Scientist: The target is ribonuclease VapC3 from Methanocaldococcus: MDAVIDTSVIIEIFRGNKDTLYQICDYNCKITSITVFELYCGNLKENEMIMIDSLPKLNFDDKSSKIAGNIFKKLKKEGKIPSVKDLLIASIFY

The starting nanobody, numbered sequentially like the target, is: EVQLVESGGGLVQPGGSLRLSCAASDYTSIILLMGWYRQAPGKGREFVAAIHIFGNTLYADSVKGRFTISRDNSKNTVYLQMNSLRAEDTAVYYCAALVMGSDDNDYWGQGTQVTVSS

The predicted pose of the binder on its target:
Amino acid sequence: MDAVIDTSVIIEIFRGNKDTLYQICDYNCKITSITVFELYCGNLKENEMIMIDSLPKLNFDDKSSKIAGNIFKKLKKEGKIPSVKDLLIASIFY
Amino acid sequence: EVQLVESGGGLVQPGGSLRLSCAASDYTSIILLMGWYRQAPGKGREFVAAIHIFGNTLYADSVKGRFTISRDNSKNTVYLQMNSLRAEDTAVYYCAALVMGSDDNDYWGQGTQVTVSS
Repeated sequence: MDAVIDTSVIIEIFRGNKDTLYQICDYNCKITSITVFELYCGNLKENEMIMIDSLPKLNFDDKSSKIAGNIFKKLKKEGKIPSVKDLLIASIFY
Repeated sequence: EVQLVESGGGLVQPGGSLRLSCAASDYTSIILLMGWYRQAPGKGREFVAAIHIFGNTLYADSVKGRFTISRDNSKNTVYLQMNSLRAEDTAVYYCAALVMGSDDNDYWGQGTQVTVSS
């Protein structure tokens, strides 16, 4: 069964939270490229970077970019200002 | 504290094979990732291959298709099967581990020499 795990889950595991590791160990864990960006904003050790690089990715790519742009324009016409992060993540799953 | 012990290095002819092993001495720690780096004389250390706790692998482009990393969970040991060896694979190979924990979670072995020579 697939699960998408986020930045806080990864950090908790790196810092020794065994309960968090055990909750996800039966899943095929994936991370978004947005999560990769968030983790790389921090001070990662070399093996932490390799661990992140080895996880399967759901990428924000050219297709996701176009979807995100079109959703942004629609919401702007409706007078709504979306969270940029939430918009980018949602666009990965289209 | 985790100690990493490498073995299996040696002298081999081009086109030959070697199998490296790395055993972790502490069975009470959770090891999130184990892998291999190498350092040739006069060069920086470079990543070779890794396998993480969930079973996925990562390889440097220079070794894809020739090297295979695997692990034996019952022995807390990883292996690097090195096939089709070339002179440019000559280096000291270091085992490395990411151990679940707080401050110093990055562990390294002392290295094992691999020499590929006619």

Colleague: All structures and binding effects here are predictions from modelled interfaces, not measurements.

Scientist: What does N to D at binder position 105, in CDR3, do?

Colleague: It is predicted to improve binding and becomes the template for the next step. N105 hydrogen-bonds to target K45 and E48, whereas D105 only grazes K45. The backbone bond to K45 passes from binder D103 to S102, and binder L32 and H52 gain target M51 and L55, respectively. These scattered shifts offer no clear explanation.

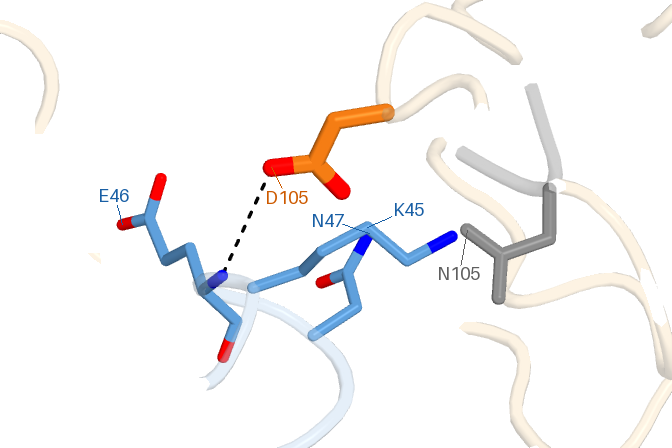
N to D at position 105 near target K45, E46 and N47, with the old side chain gray, the new orange and target residues blue. Throughout, dashed lines are the polar contacts of just the one model drawn; the description keeps to bonds found in a majority of the models.

Scientist: And M to L at position 100, S to G at 102 and D to N at 105?

Colleague: That combination is predicted to bind worse. M100 lies against target I13, G16, N17, K18 and L21; branched L100 misses N17 and L21. N105 recovers its hydrogen bonds, but G102 loses the bond to K45, and binder G101 loses its backbone bond to target F14. No single replacement can be blamed.

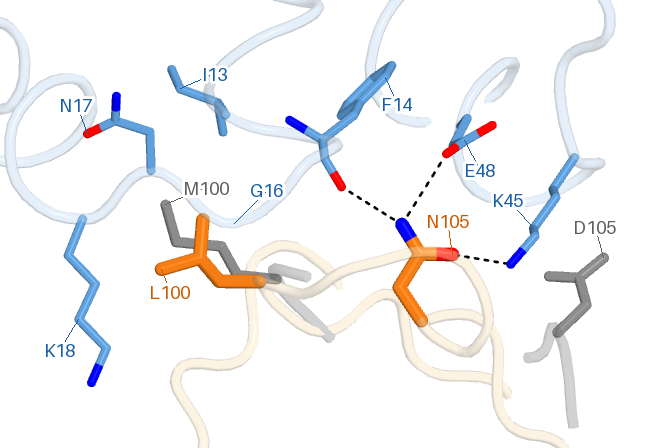
M to L at 100 and D to N at 105, with target I13, F14, K45 and E48.

Scientist: What about L to V at position 98?

Colleague: The predicted binding is far worse, with no reliable placement of the nanobody. In the template, L98 of CDR3 meets target F14, N47, E48 and M51. Valine is shorter and probably cannot fill that space.

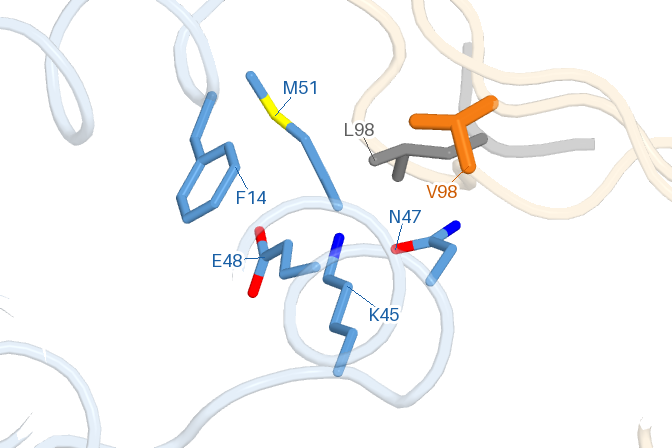
L to V at 98, with target F14, N47, E48 and M51.

Scientist: Suppose we take F to M at position 54 and M to I at 100.

Colleague: Together they are predicted to impair binding. The F54 ring in CDR2 covers a hydrophobic target patch of L21, I24, C25, M51 and L55, while M54 rests only on C29. I100 also gives up target N17. Either loss could matter.

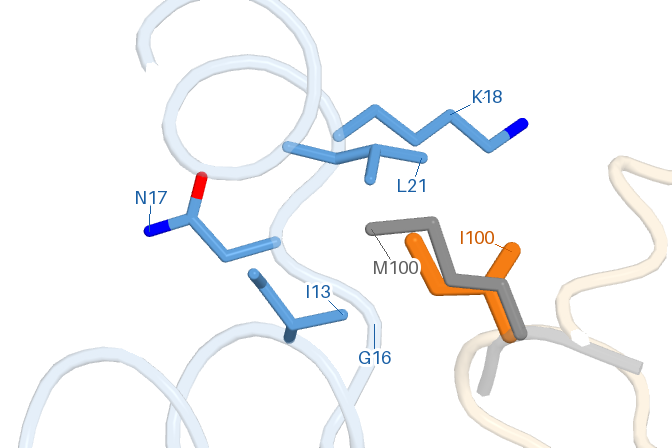
M to I at 100, with target I13, G16, N17, K18 and L21.

Scientist: How about L to M at position 32 with F to Y at 54?

Colleague: This design is predicted to bind far worse, and its docking is too uncertain to read new contacts. L32 in CDR1 normally touches target I13, F14 and M51. Both replacements alter nonpolar contacts, one adding flexibility and the other a hydroxyl, but their effects cannot be separated.

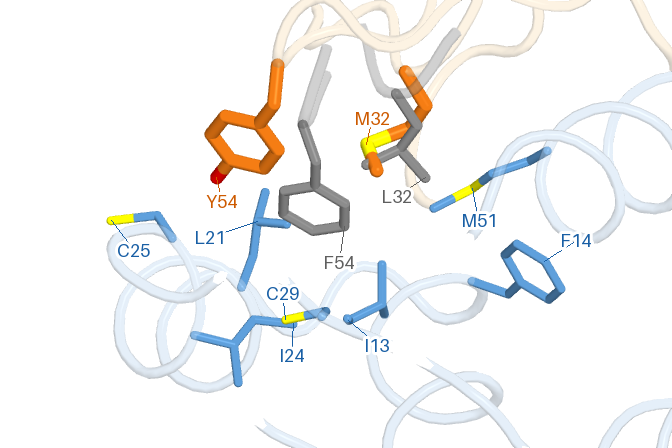
L to M at 32 and F to Y at 54, with target I13, F14, L21 and M51.

Scientist: Next, H to E at position 52, F to Y at 54 and G to Y at 101?

Colleague: Binding is predicted to suffer. E52 keeps target M51 but loses S54 and L55. Y54 contacts only C25 and C29, perhaps because its hydroxyl suits the greasy patch poorly. Y101 leans on target G16 without glycine's backbone bond to F14.

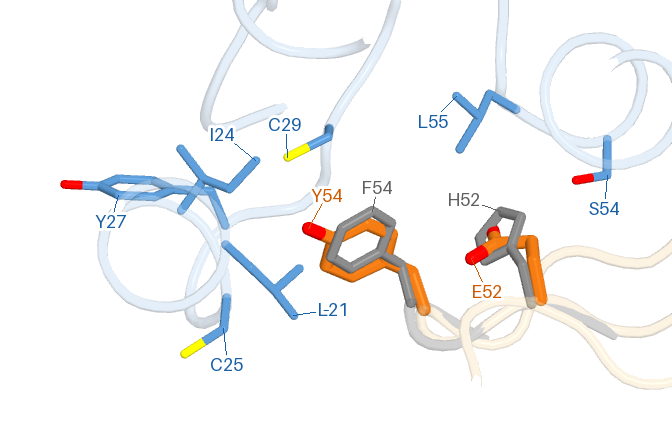
H to E at 52 and F to Y at 54, with target L21, C25, C29, S54 and L55.

Scientist: What comes of I to Y at position 53, T to S at 57 and A to L at 97?

Colleague: They are predicted to impair binding severely, leaving no dependable model of the complex. The original residues only brush the target: I53 at L21 and M51, T57 at S54, and A97 at N47. The two enlarged side chains might disturb the loops, but contacts do not settle it.

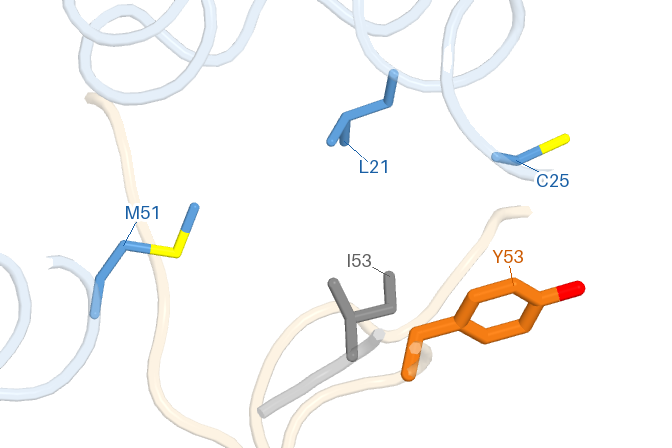
I to Y at 53, with target L21, C25 and M51.

Scientist: And G to L at position 101 alone?

Colleague: It is predicted to bind worse. Leucine merely skims target F14 and R15, and two backbone bonds disappear: binder 101 to F14, and binder S102 to K45. Glycine probably allows a loop shape that bulky residues resist.

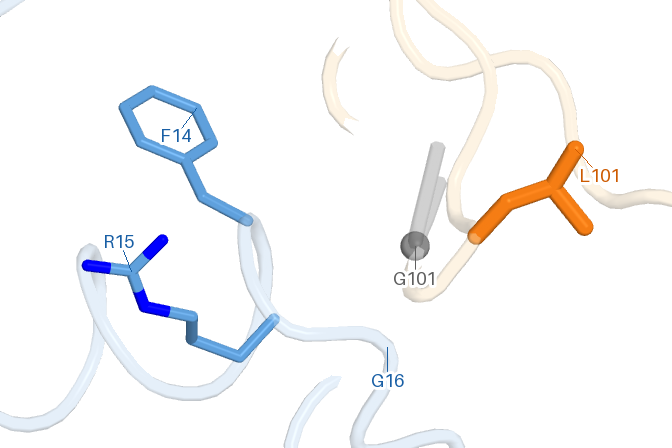
G to L at 101, with target F14, R15 and G16.

Scientist: Consider I to D at position 30, F to H at 54 and S to K at 102.

Colleague: The prediction is for worse binding. D30 gains a salt bridge to target K18 but loses Y22, and the K102 backbone bonds to F14 instead of K45. H54 leaves the hydrophobic patch to bond with the target's C25 and Y27 backbone. The nanobody shifts, pulling its L32 off I13 and F14. The new polar bonds apparently do not repay the lost packing.

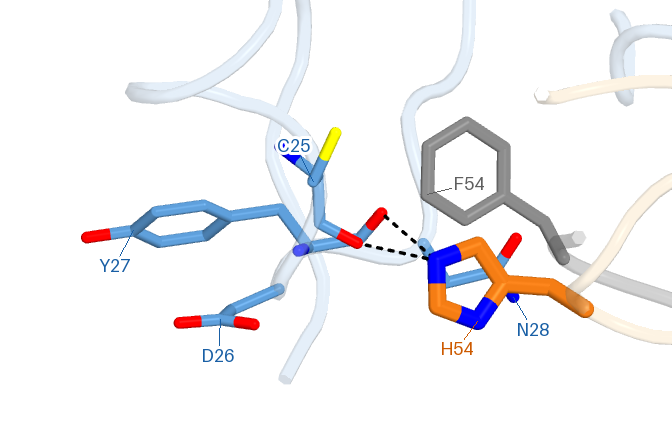
F to H at 54, with target C25, D26, Y27 and N28.

Scientist: What about F to W at position 54 with D to P at 104?

Colleague: This pair is predicted to improve binding and becomes the template. W54 covers the same patch with a larger ring. Where D104 hardly reached target K45, P104 sits against K45 and E48, and binder D105 now forms a salt bridge with K45. Better filling or a stiffer CDR3 could be responsible.

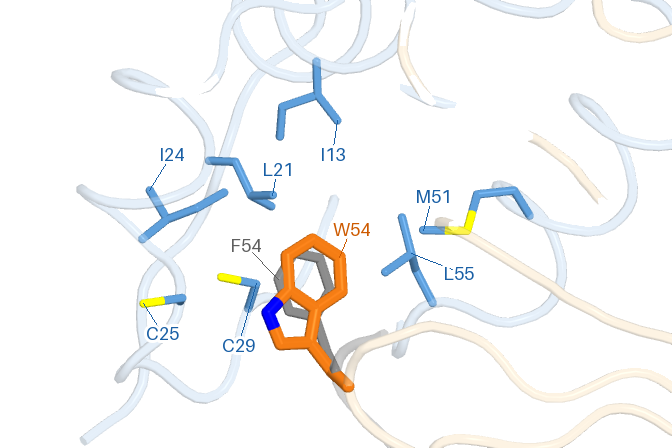
F to W at 54, with target L21, I24, C25, M51 and L55.

Scientist: Then W to L at position 54 and D to E at 105?

Colleague: Predicted binding is about the same, so the template stays. L54 touches only target C25 and C29, and E105 loses the salt bridge. Binder H52 gains a hydrogen bond to target S54, and binder I53 reaches L21. These may compensate, so a large ring is not indispensable.

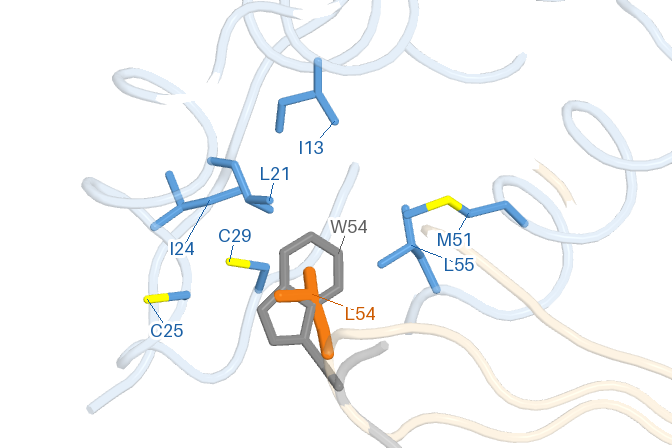
W to L at 54, with target L21, C25, C29 and M51.

Scientist: How do H to T at position 52, D to S at 105 and D to E at 106 fare?

Colleague: They are predicted to bind better, and all enter the template. T52 and S105 make only faint contact, and the K45 salt bridge goes. But whereas D106 had no steady partner, the longer E106 lies against target K45 and N47 and hydrogen-bonds to N47's side chain and backbone. That plausibly helps despite the nearby negative E46, though this step does not isolate it.

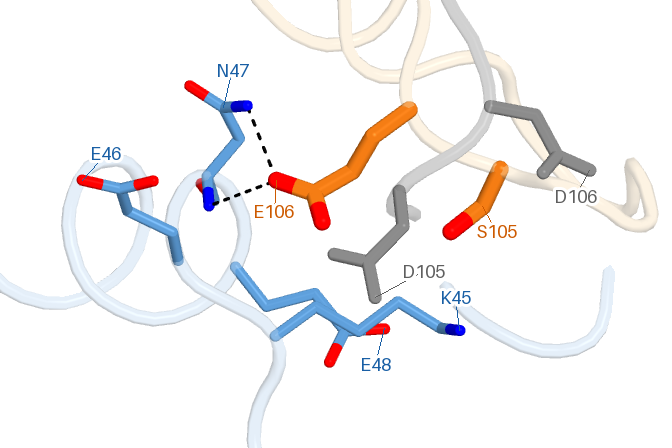
D to S at 105 and D to E at 106, with target K45, E46, N47 and E48.

Scientist: And L to A at position 98 with M to R at 100?

Colleague: Binding is predicted to be far worse, and no trustworthy arrangement emerges. Alanine probably leaves a gap by target N47, E48 and M51, while arginine would bring positive charge toward K18 and the nonpolar I13 and L21.

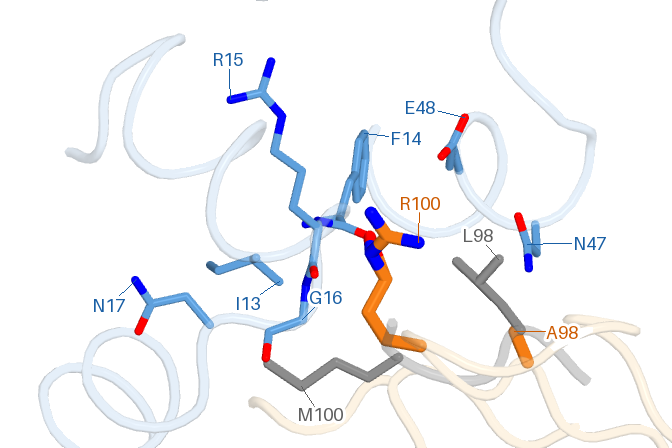
L to A at 98 and M to R at 100, with target I13, G16, N17, N47 and E48.

Scientist: What of L to I at position 33 and S to N at 105?

Colleague: The pair is predicted to impair binding greatly. I33 in CDR1 keeps target I50 and M51 but loses N47, and binder L32 loses F14. N105 again bonds to K45 and E48, so those bonds seem no guarantee of benefit. Such modest changes do not explain the size of the drop.

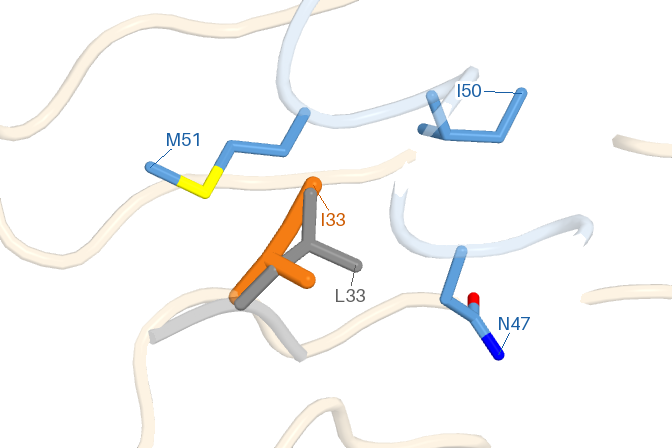
L to I at 33, with target N47, I50 and M51.

Scientist: And T to N at position 52?

Colleague: That replacement is predicted to improve binding and joins the template. Threonine scarcely met target M51 and S54; asparagine rests on M51 and hydrogen-bonds to S54. Binder W54 also gains contact with C25 and C29 and a bond to the C25 backbone. The longer amide may seat CDR2 better.

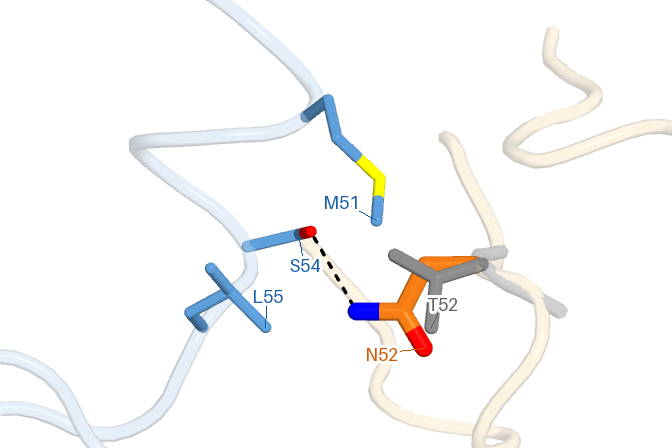
T to N at 52, with target M51, S54 and L55.

Scientist: What does M to Y at position 100 do?

Colleague: It is predicted to bind worse. Y100 bonds to the target's N17 backbone but loses K18. Binder I30 also loses K18, while L32 and G101 lose F14. The rigid ring probably displaces neighbors that flexible methionine accommodates.

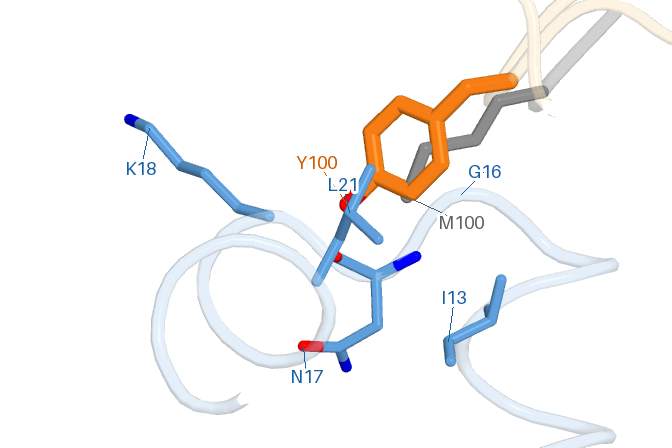
M to Y at 100, with target I13, G16, N17, K18 and L21.

Scientist: And L to I at position 32?

Colleague: Predicted binding is essentially unchanged, and the template keeps leucine. I32 holds target F14 but drops I13 and M51, while binder L58 regains I50, possibly offsetting the loss.

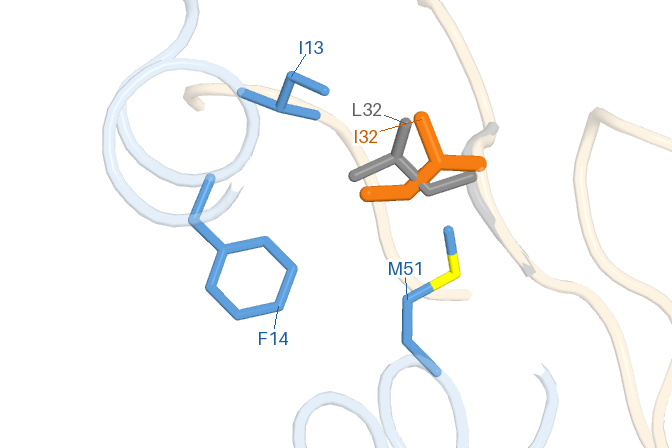
L to I at 32, with target I13, F14 and M51.

Scientist: Which design is best overall?

Colleague: The one carrying N52, W54, P104, S105 and E106, predicted to bind far better than the start: EVQLVESGGGLVQPGGSLRLSCAASDYTSIILLMGWYRQAPGKGREFVAAINIWGNTLYADSVKGRFTISRDNSKNTVYLQMNSLRAEDTAVYYCAALVMGSDPSEYWGQGTQVTVSS

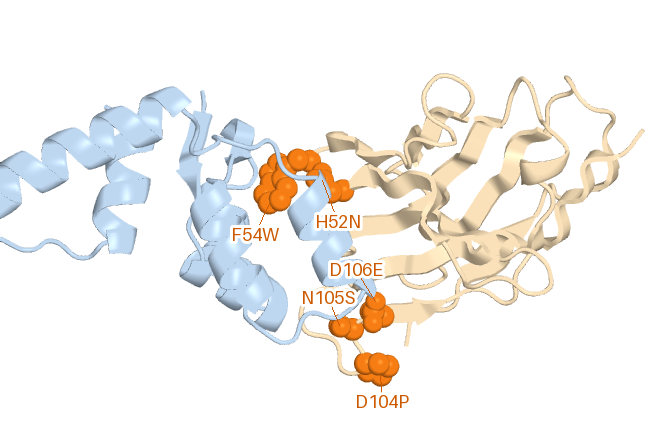
The final complex, target pale blue and binder pale orange, with side chains that differ from the start as orange spheres.

Scientist: So what does this target want?

Colleague: The predictions favor a hydrophobic core over target I13, F14, L21, I50 and M51. On the binder, that means leucine at 33 and 98, leucine or isoleucine at 32, flexible methionine at 100 and a nonpolar group such as tryptophan at 54. Around it, they favor N52 bonding to target S54, G101 to the F14 backbone, and E106 and framework Y37 to N47. They argue against shrinking 98, adding bulk at 101, or trading hydrophobic packing at 54 and 100 for polar bonds, though several of these preferences rest on combined replacements.